# Designing a minibinder against a multicopper oxidase domain-containing protein

Target sequence: MRLSLFLLTPLLLAAAPPDWGTAHELEVRLSSFAFTPERIELKSGDAYRLHLVNTAGGGHNFDAPEFFAKAQVAATDRPRIAKGTIELKGGETADIRFVAPAPGTYKLHCSHLLHASFGMTGEIVVH

Starting binder sequence: GYTEKDFIKFFESLSPDRQQQFIDIVNGRASEEDVEDFKSSLTPKQLRNLKEAMIQAEEYMKKHGLSNQ

Predicted starting complex, target first:
């Protein structure tokens, strides 16, 4: 007879959802083969609203699968992210709310063929 | 440097099928096979200018309301 140790798990503790109303505003512009800024500085555990703007005539994306896998993305915003990527048609915008993940440097690029090799890369630095 | 006129000349020199491949590449809907096939059709000079041609294409599309969705 084995007694379960499941009584030691604190999995029933529900954290309050982030207060998205006080999230830091963060804008990243996608343009012809560039992110502006290329280096995005965040503080671990802070809440952000990421406003993406594609100002180019062609399509671009915000591909950061390691970042989005480890960030706490708002449940209602999660569907905008497909396999760690946000696609933006020319002129399109998108908004993603998240809590920044553990400190580290997370890769960012446009995964459209040729775009990264033409220099459409960046990084997300969490402190 | 590379101008809108240079882009127009380049684009008009392409067959209709190659023009469509180029547009698909600019809009991020091309496959790896299509990109390599397209690149194989270019002269060495055109390959060297490909980035600037794509930049001018994006500006042309924006200027004329031709962004593909």
């Amino acid at each position: 007879m084995r007694l379960s140790l499941f009584l030691l798990t604190p999995l029933l503790l529900a954290a309050a959802p982030p207060d998205w109303g006080t999230a830091h505003e963060l804008e990243v512009r996608l343009s012809s083969f560039a992110f502006t800024p290329e280096r995005i500085e965040l503080k671990s555990g802070d809440a952000y609203r990421l406003h993406l703007v594609n100002t180019a005539g062609g399509g671009h994306n915000f591909d950061a699968p390691e970042f989005f896998a480890k960030a706490q993305v708002a449940a209602t915003d999660r569907p905008r992210i497909a396999k760690g990527t946000i696609e933006l048609k020319g002129g399109e915008t998108a908004d993603i709310r998240f809590v920044a993940p553990a400190p580290g440097t997370y890769k960012l690029h446009c995964s459209h063929l040729l775009h990264a090799s033409f220099g459409m890369t960046g990084e997300i630095v969490v402190h | 440097g590379y101008t809108e006129k240079d882009f127009i000349k380049f684009f008009e020199s392409l067959s209709p099928d190659r023009q469509q491949q180029f547009i698909d590449i600019v809009n991020g809907r091309a496959s790896e096979e299509d990109v390599e096939d397209f690149k194989s059709s270019l002269t060495p000079k055109q390959l060297r200018n490909l980035k600037e041609a794509m930049i001018q294409a994006e500006e042309y599309m924006k200027k004329h309301g031709l962004s593909n969705q």

The target is a multicopper oxidase domain-containing protein from Sphingomonadales, and the binder is a helical protein of 69 residues. The site is built mostly from target loops. It includes a hydrophobic surface of F33, L113, L114 and F118, the polar side chains of S32 and H60, and a glycine-rich stretch from T55 to G59. All structures and binding outcomes here come from computational prediction, not from measurement.

In the starting design, V35 on binder helix 3 rests against target L113 and L114. On helix 4, K51 meets target F118, M54 and I55 meet target F33, and E58 hydrogen-bonds to target S32 and H60. Each variant applies its edits to the running best and is compared with it.

## The leucine pair and the glycine-rich loop

Variant D17E+K39Y+A53D is predicted to enhance affinity. On helix 3, K39 has no lasting contact with the target, whereas Y39 lies against target L114. An aromatic ring offers a broad nonpolar face that suits a leucine. Positions 17 and 53 stay clear of the target, so the tyrosine is the likeliest contributor, although it is not tested alone. All three edits are carried forward.

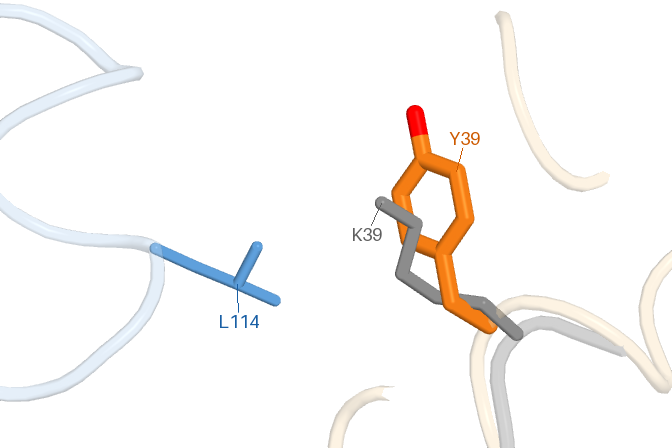
K39Y beside target L114, with the old side chain in gray, the new one in orange and target residues in blue. Only one of the repeated predictions is pictured each time, with dashes for its possible hydrogen bonds; the text goes by what most predictions agree on, which may be fewer bonds.

The binding call for T3S+E32K+V35Q is a large predicted gain. Binder E32 had touched target L113, but K32 does not, and Q35 keeps the valine's contact with L113 while giving up target L114. Y39 now reaches both leucines. Binder E58 loses some packing against target S32, and position 3 remains off the interface. These shifts do not readily explain so large a gain. This variant becomes the running best.

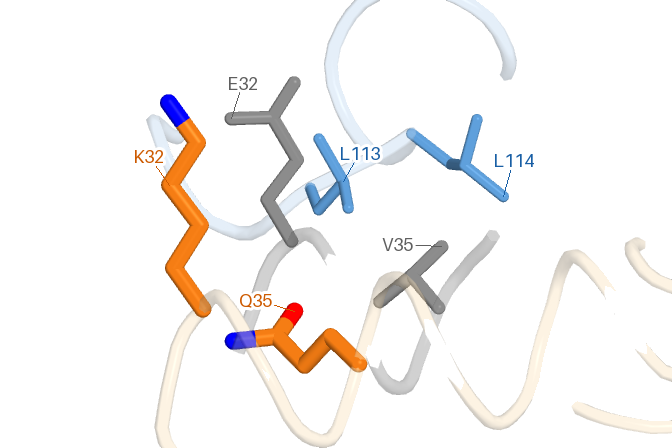
V35Q and E32K with target L113 and L114.

For G28L+S67A, predicted affinity is far lower than that of the running best, and the model cannot place the binder reliably. Binder G28, in the loop after helix 2, grazes target G59 and H112, where a leucine may not fit. S67, in the binder's tail, hydrogen-bonds to the backbone of target G57, and alanine has no hydroxyl to offer there. Either edit could be responsible, and neither is kept.

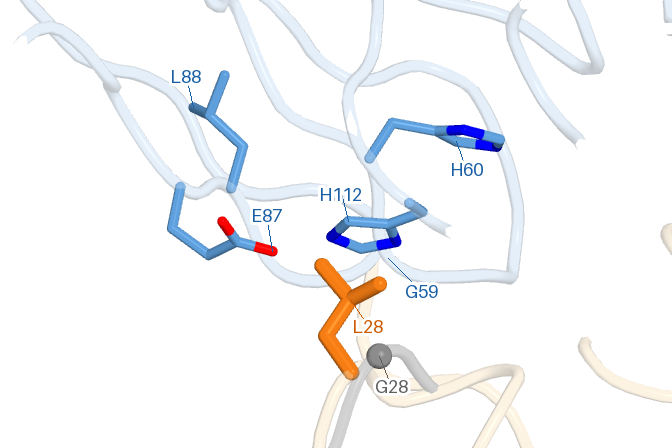
G28L laid onto the earlier design's pose, with target G59, H60, E87, L88 and H112.

As a variant of the running best, E36L+S40D is expected to be a stronger binder. Both positions are on helix 3. E36 only brushes target L113, whereas L36 settles against it, and position 40 makes no steady contact either way. Replacing a carboxylate with a hydrocarbon beside a leucine plausibly helps, though the two edits are not separated. Both join the running best.

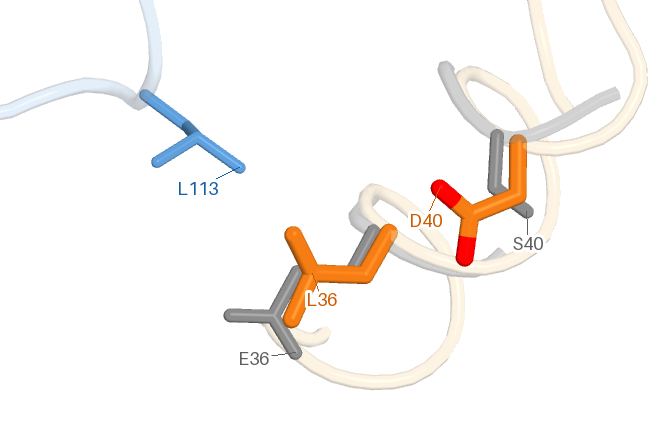
E36L and S40D near target L113.

## Helix 4 and the phenylalanines

The model predicts severely impaired binding for K51M+E59A+N68S, and finds no dependable bound arrangement. Binder K51 lays its chain against target F33 and F118 and hydrogen-bonds to the F118 backbone. Methionine can imitate the chain but not the amino group. In the tail, N68 touches target K89 and bonds to the backbone of target G90, which a shorter serine may not reach. Binder E59 has no steady contact, so positions 51 and 68 are the likelier causes. The edits are discarded.

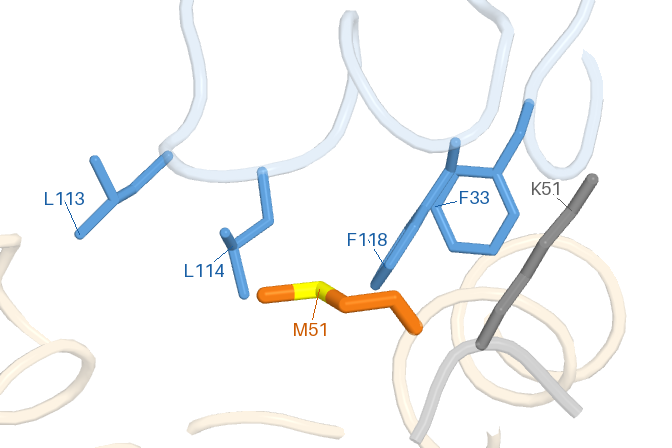
K51M superimposed on the earlier pose, with target F33, L113, L114 and F118.

Variant N27K+I55L is predicted to lower affinity sharply, and its position on the target is uncertain. Binder N27, on helix 2, skims target G57 and G59, while I55 sits against target F33. Leucine is as hydrophobic as isoleucine but branches differently, so it may fit the ring less well. The long, charged lysine could equally be at fault. The running best stands.

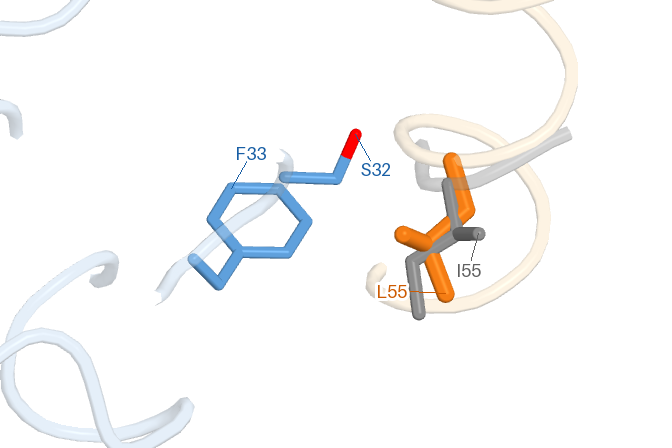
I55L with target S32 and F33.

## The leucine pair and the polar patch

The binding call for E33K+L36H+Y39L is essentially no predicted change. H36 loses the contact that L36 makes with target L113, but L39 covers target L113 and L114 as the tyrosine does. Binder residue 33 stays off the interface. Elsewhere, binder I25 gains a contact with L113, L50 leaves target F118, and N68 loses its bond to target G90.

Position 39 thus seems to need a hydrophobic side chain more than an aromatic one, and the contact from position 36 appears dispensable in this combination. The edits are not adopted.

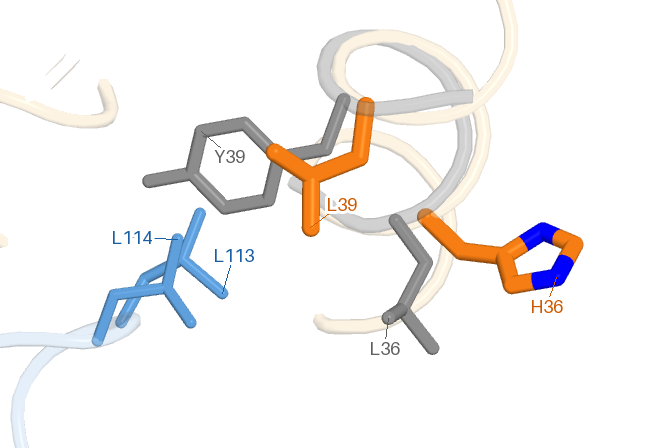
Y39L and H36, from the edit L36H, with target L113 and L114.

With K51V+E58P+E59I, computed affinity falls far below the running best, and no trustworthy complex emerges. Valine cannot supply the hydrogen bond from binder K51 to the target F118 backbone. Proline removes the carboxylate with which binder E58 engages target S32 and H60, and it is also likely to distort helix 4. Binder position 59 had no steady contact to lose. The damage cannot be assigned to one edit, and none is kept.

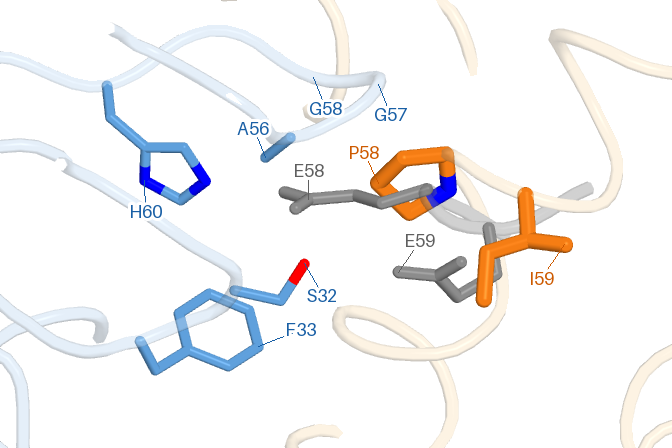
E58P and E59I laid onto the earlier pose, with target S32, F33, A56, G57, G58 and H60.

## The end of helix 2

As a variant of the running best, N27T+G28Q is expected to be a much weaker binder. Q28 presses against target G59 and H112 and hydrogen-bonds to H112, where the glycine had only glancing contact. T27 still skims target G59 but no longer G57. In the binder's tail, S67 gains contact with target G90 as N68 loses its bond there.

New contacts do not guarantee a better design. Glycine can adopt backbone angles that other residues resist, so Q28 may strain the loop. The variant is set aside.

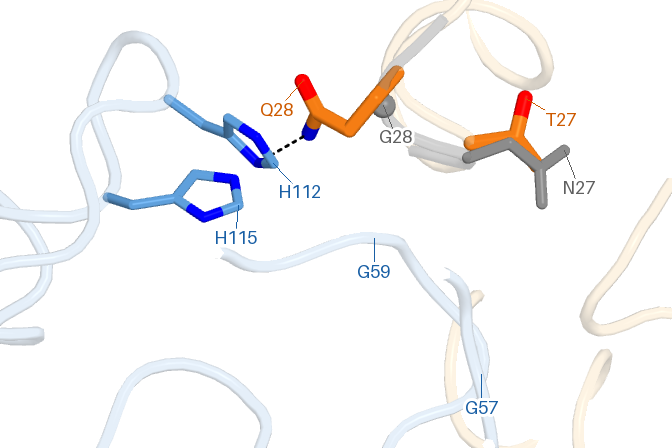
G28Q and N27T with target G57, G59, H112 and H115.

The model predicts impaired binding for G28A+L36Q+E59K. A28 rests on target G59, Q36 makes only slight contact with target L113, and binder residue 59 still has no steady partner. Even a methyl group at position 28 may be unwelcome, although the thinner cover over L113 could also contribute. The running best is unchanged.

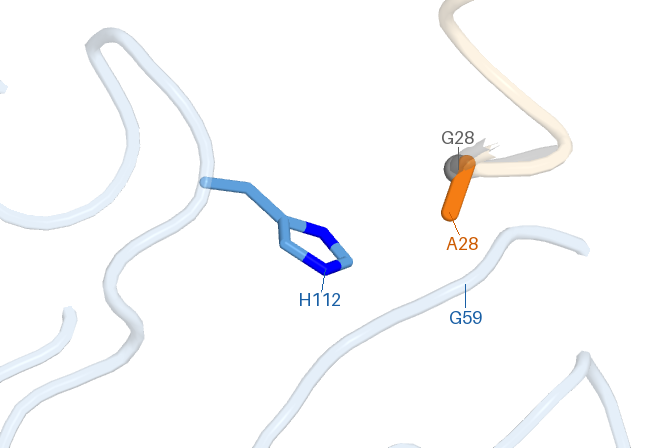
G28A with target G59 and H112.

Variant V26I+G28W is predicted to be strongly affinity-lowering, with no reliable placement of the binder. Binder V26 forms a backbone-to-backbone hydrogen bond with target G59, which isoleucine could in principle preserve. Tryptophan, however, brings the largest side chain to a spot where glycine already lies near the target. Crowding at position 28 is a reasonable inference, and the edits are dropped.

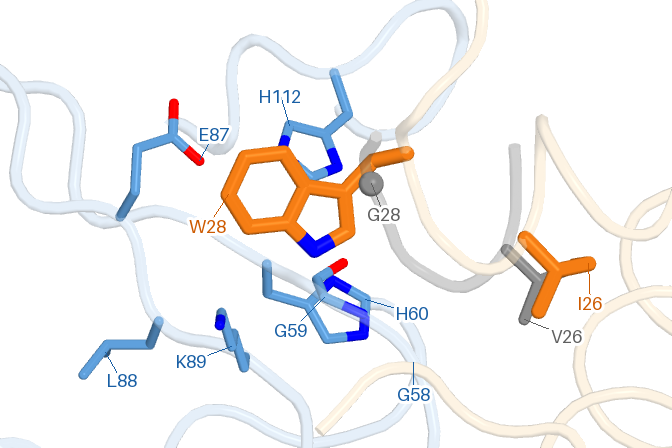
G28W and V26I with target G58, G59, H60, E87, L88, K89 and H112.

The binding call for V26T+N27E+G28L is a large predicted loss, again without a well-defined complex. The edits put a polar side chain on the residue that bonds to target G59, a charge beside the target's glycines, and bulk at position 28. Replacing binder G28 is the common feature of several weakened variants, though it is never changed alone. These edits are not retained.

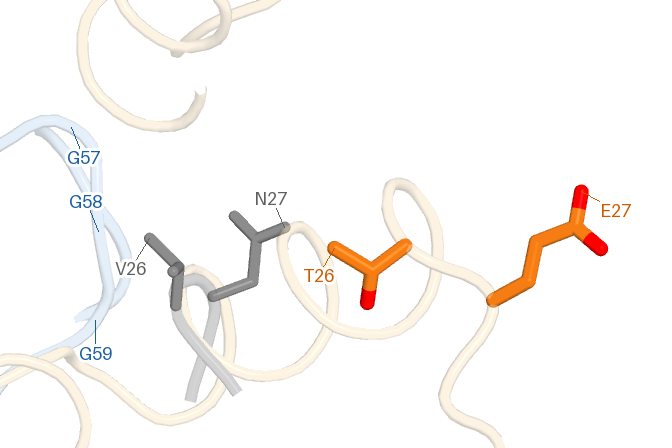
V26T and N27E superimposed on the earlier pose, with target G57, G58 and G59.

## Around target S32 and H60

For L36Q+L50I+E58D, predicted affinity is far below that of the running best. Q36 still meets target L113, and I50 on helix 4 still meets target F118. D58 keeps the hydrogen bonds to target S32 and H60. It trades packing on target G57 and G58 for bonds to their backbone, and touches target S32 and A56. Binder Q35 gains a bond to the L113 backbone and M61 reaches G57, while S67 shifts its packing from G57 to target G90 and N68 loses its bond there.

The contacts alone do not account for the loss. The shorter aspartate may pull helix 4 into a less favorable position, but the other edits could matter too. The variant is not kept.

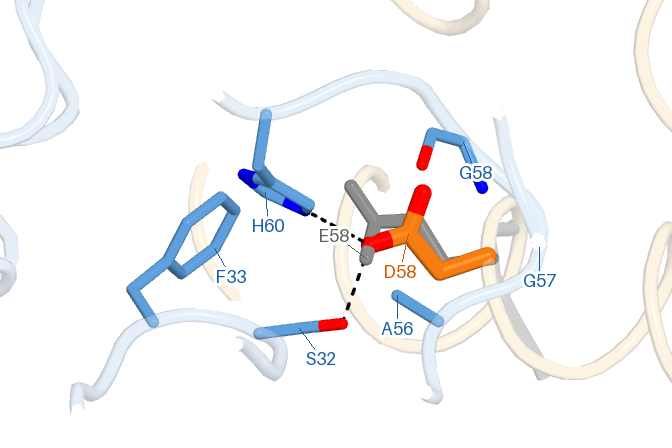
E58D with target S32, F33, A56, G57, G58 and H60.

As a variant of the running best, L50F+I55A+E58N is expected to bind far more weakly, and the model settles on no clear complex. All three edits alter the contact face of helix 4. Phenylalanine adds bulk against target F118, alanine removes most of the side chain that meets target F33, and asparagine offers target S32 and H60 a shorter, uncharged partner. Any of these could be harmful, and all are discarded.

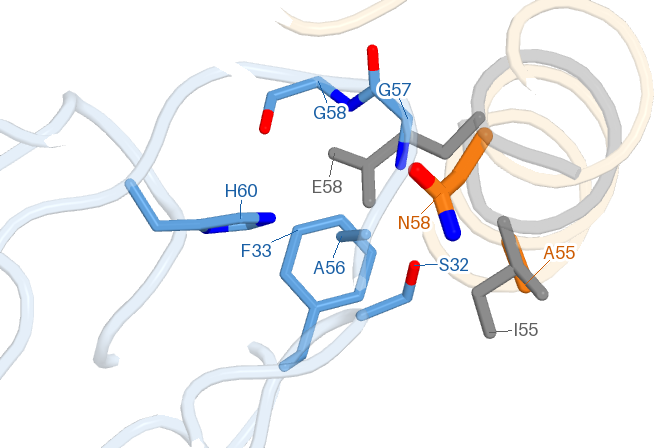
E58N and I55A laid onto the earlier pose, with target S32, F33, A56, G57, G58 and H60.

The model predicts greatly impaired binding for L36K+E58Y+S67E, with the binder's location left in doubt. Lysine puts a charge beside target L113, tyrosine replaces the carboxylate at target S32 and H60 with a bulky ring, and glutamate displaces the small hydroxyl that bonds to target G57. The result is consistent with position 58 needing both the reach and the charge of glutamate, without isolating that effect. The running best stays.

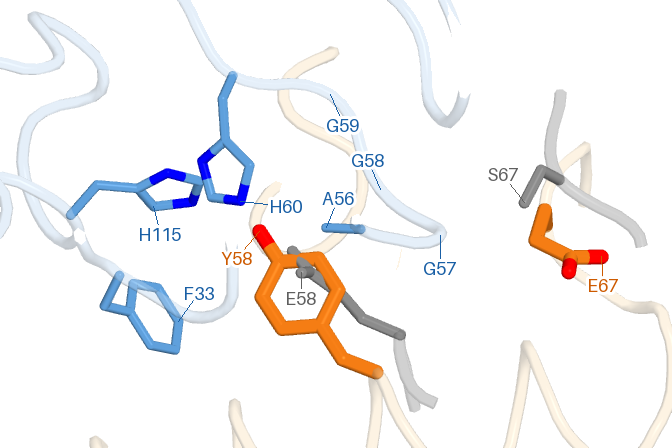
E58Y and S67E with target F33, A56, G57, G58, G59, H60 and H115.

## The contact face of helix 3

Variant Q35V+L36E+Y39K is predicted to reduce affinity greatly, and yields no convincing bound structure. It restores the starting residues at three positions that cover target L113, with Y39 also covering target L114. Two hydrophobic side chains become charged, which probably suits the leucine pair poorly. The edits are not carried forward.

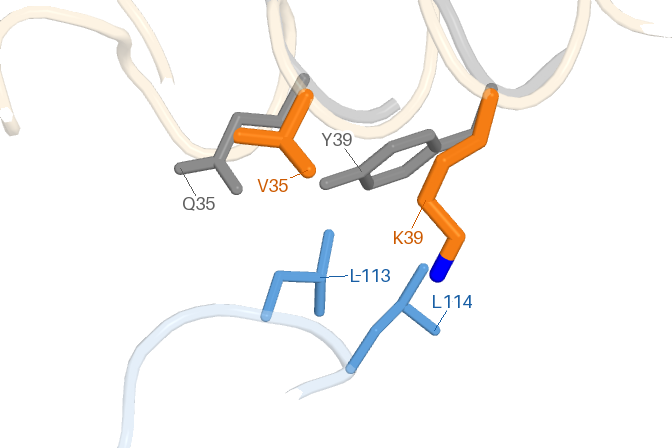
Y39K and Q35V superimposed on the earlier pose, with target L113 and L114.

## What the target wants from a binder

The best design overall is the one reached with E36L+S40D, and it carries T3S+D17E+E32K+V35Q+E36L+K39Y+S40D+A53D. It is predicted to bind far better than the starting design, and its interface is modelled with confidence.

Final binder sequence: GYSEKDFIKFFESLSPERQQQFIDIVNGRASKEDQLDFYDSLTPKQLRNLKEDMIQAEEYMKKHGLSNQ

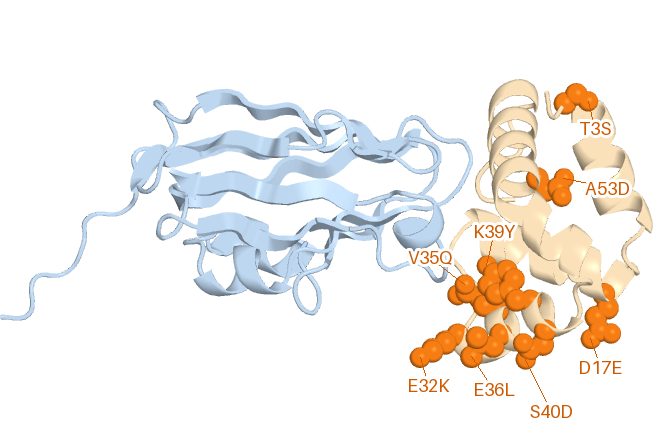
The final complex, with the target in pale blue, the binder in pale orange and side chains that differ from the start as orange spheres.

Because every variant combines edits, preferences at single positions remain inferences. Over target L113 and L114, the predictions favor a largely nonpolar face on helix 3, with tyrosine or leucine at 39, alongside Q35 and L36. Position 36 shows some tolerance, since histidine appears there in a variant of similar predicted affinity.

On helix 4, they favor keeping L50, M54 and I55 against the target's phenylalanines. K51 supplies both a nonpolar chain and a hydrogen bond to the target F118 backbone, and E58 supplies a long acidic side chain for target S32 and H60. Along the target's loops, binder V26, K62, S67 and N68 hydrogen-bond to the backbone of target G59, T55, G57 and G90, respectively, and glycine is favored at binder position 28.

The predictions argue against adding any side chain at 28, placing charges at 36 and 39, or stripping hydrogen-bonding groups from 51, 58 and the tail. Even conservative swaps such as I55L and E58D appear only in variants with much weaker predicted binding.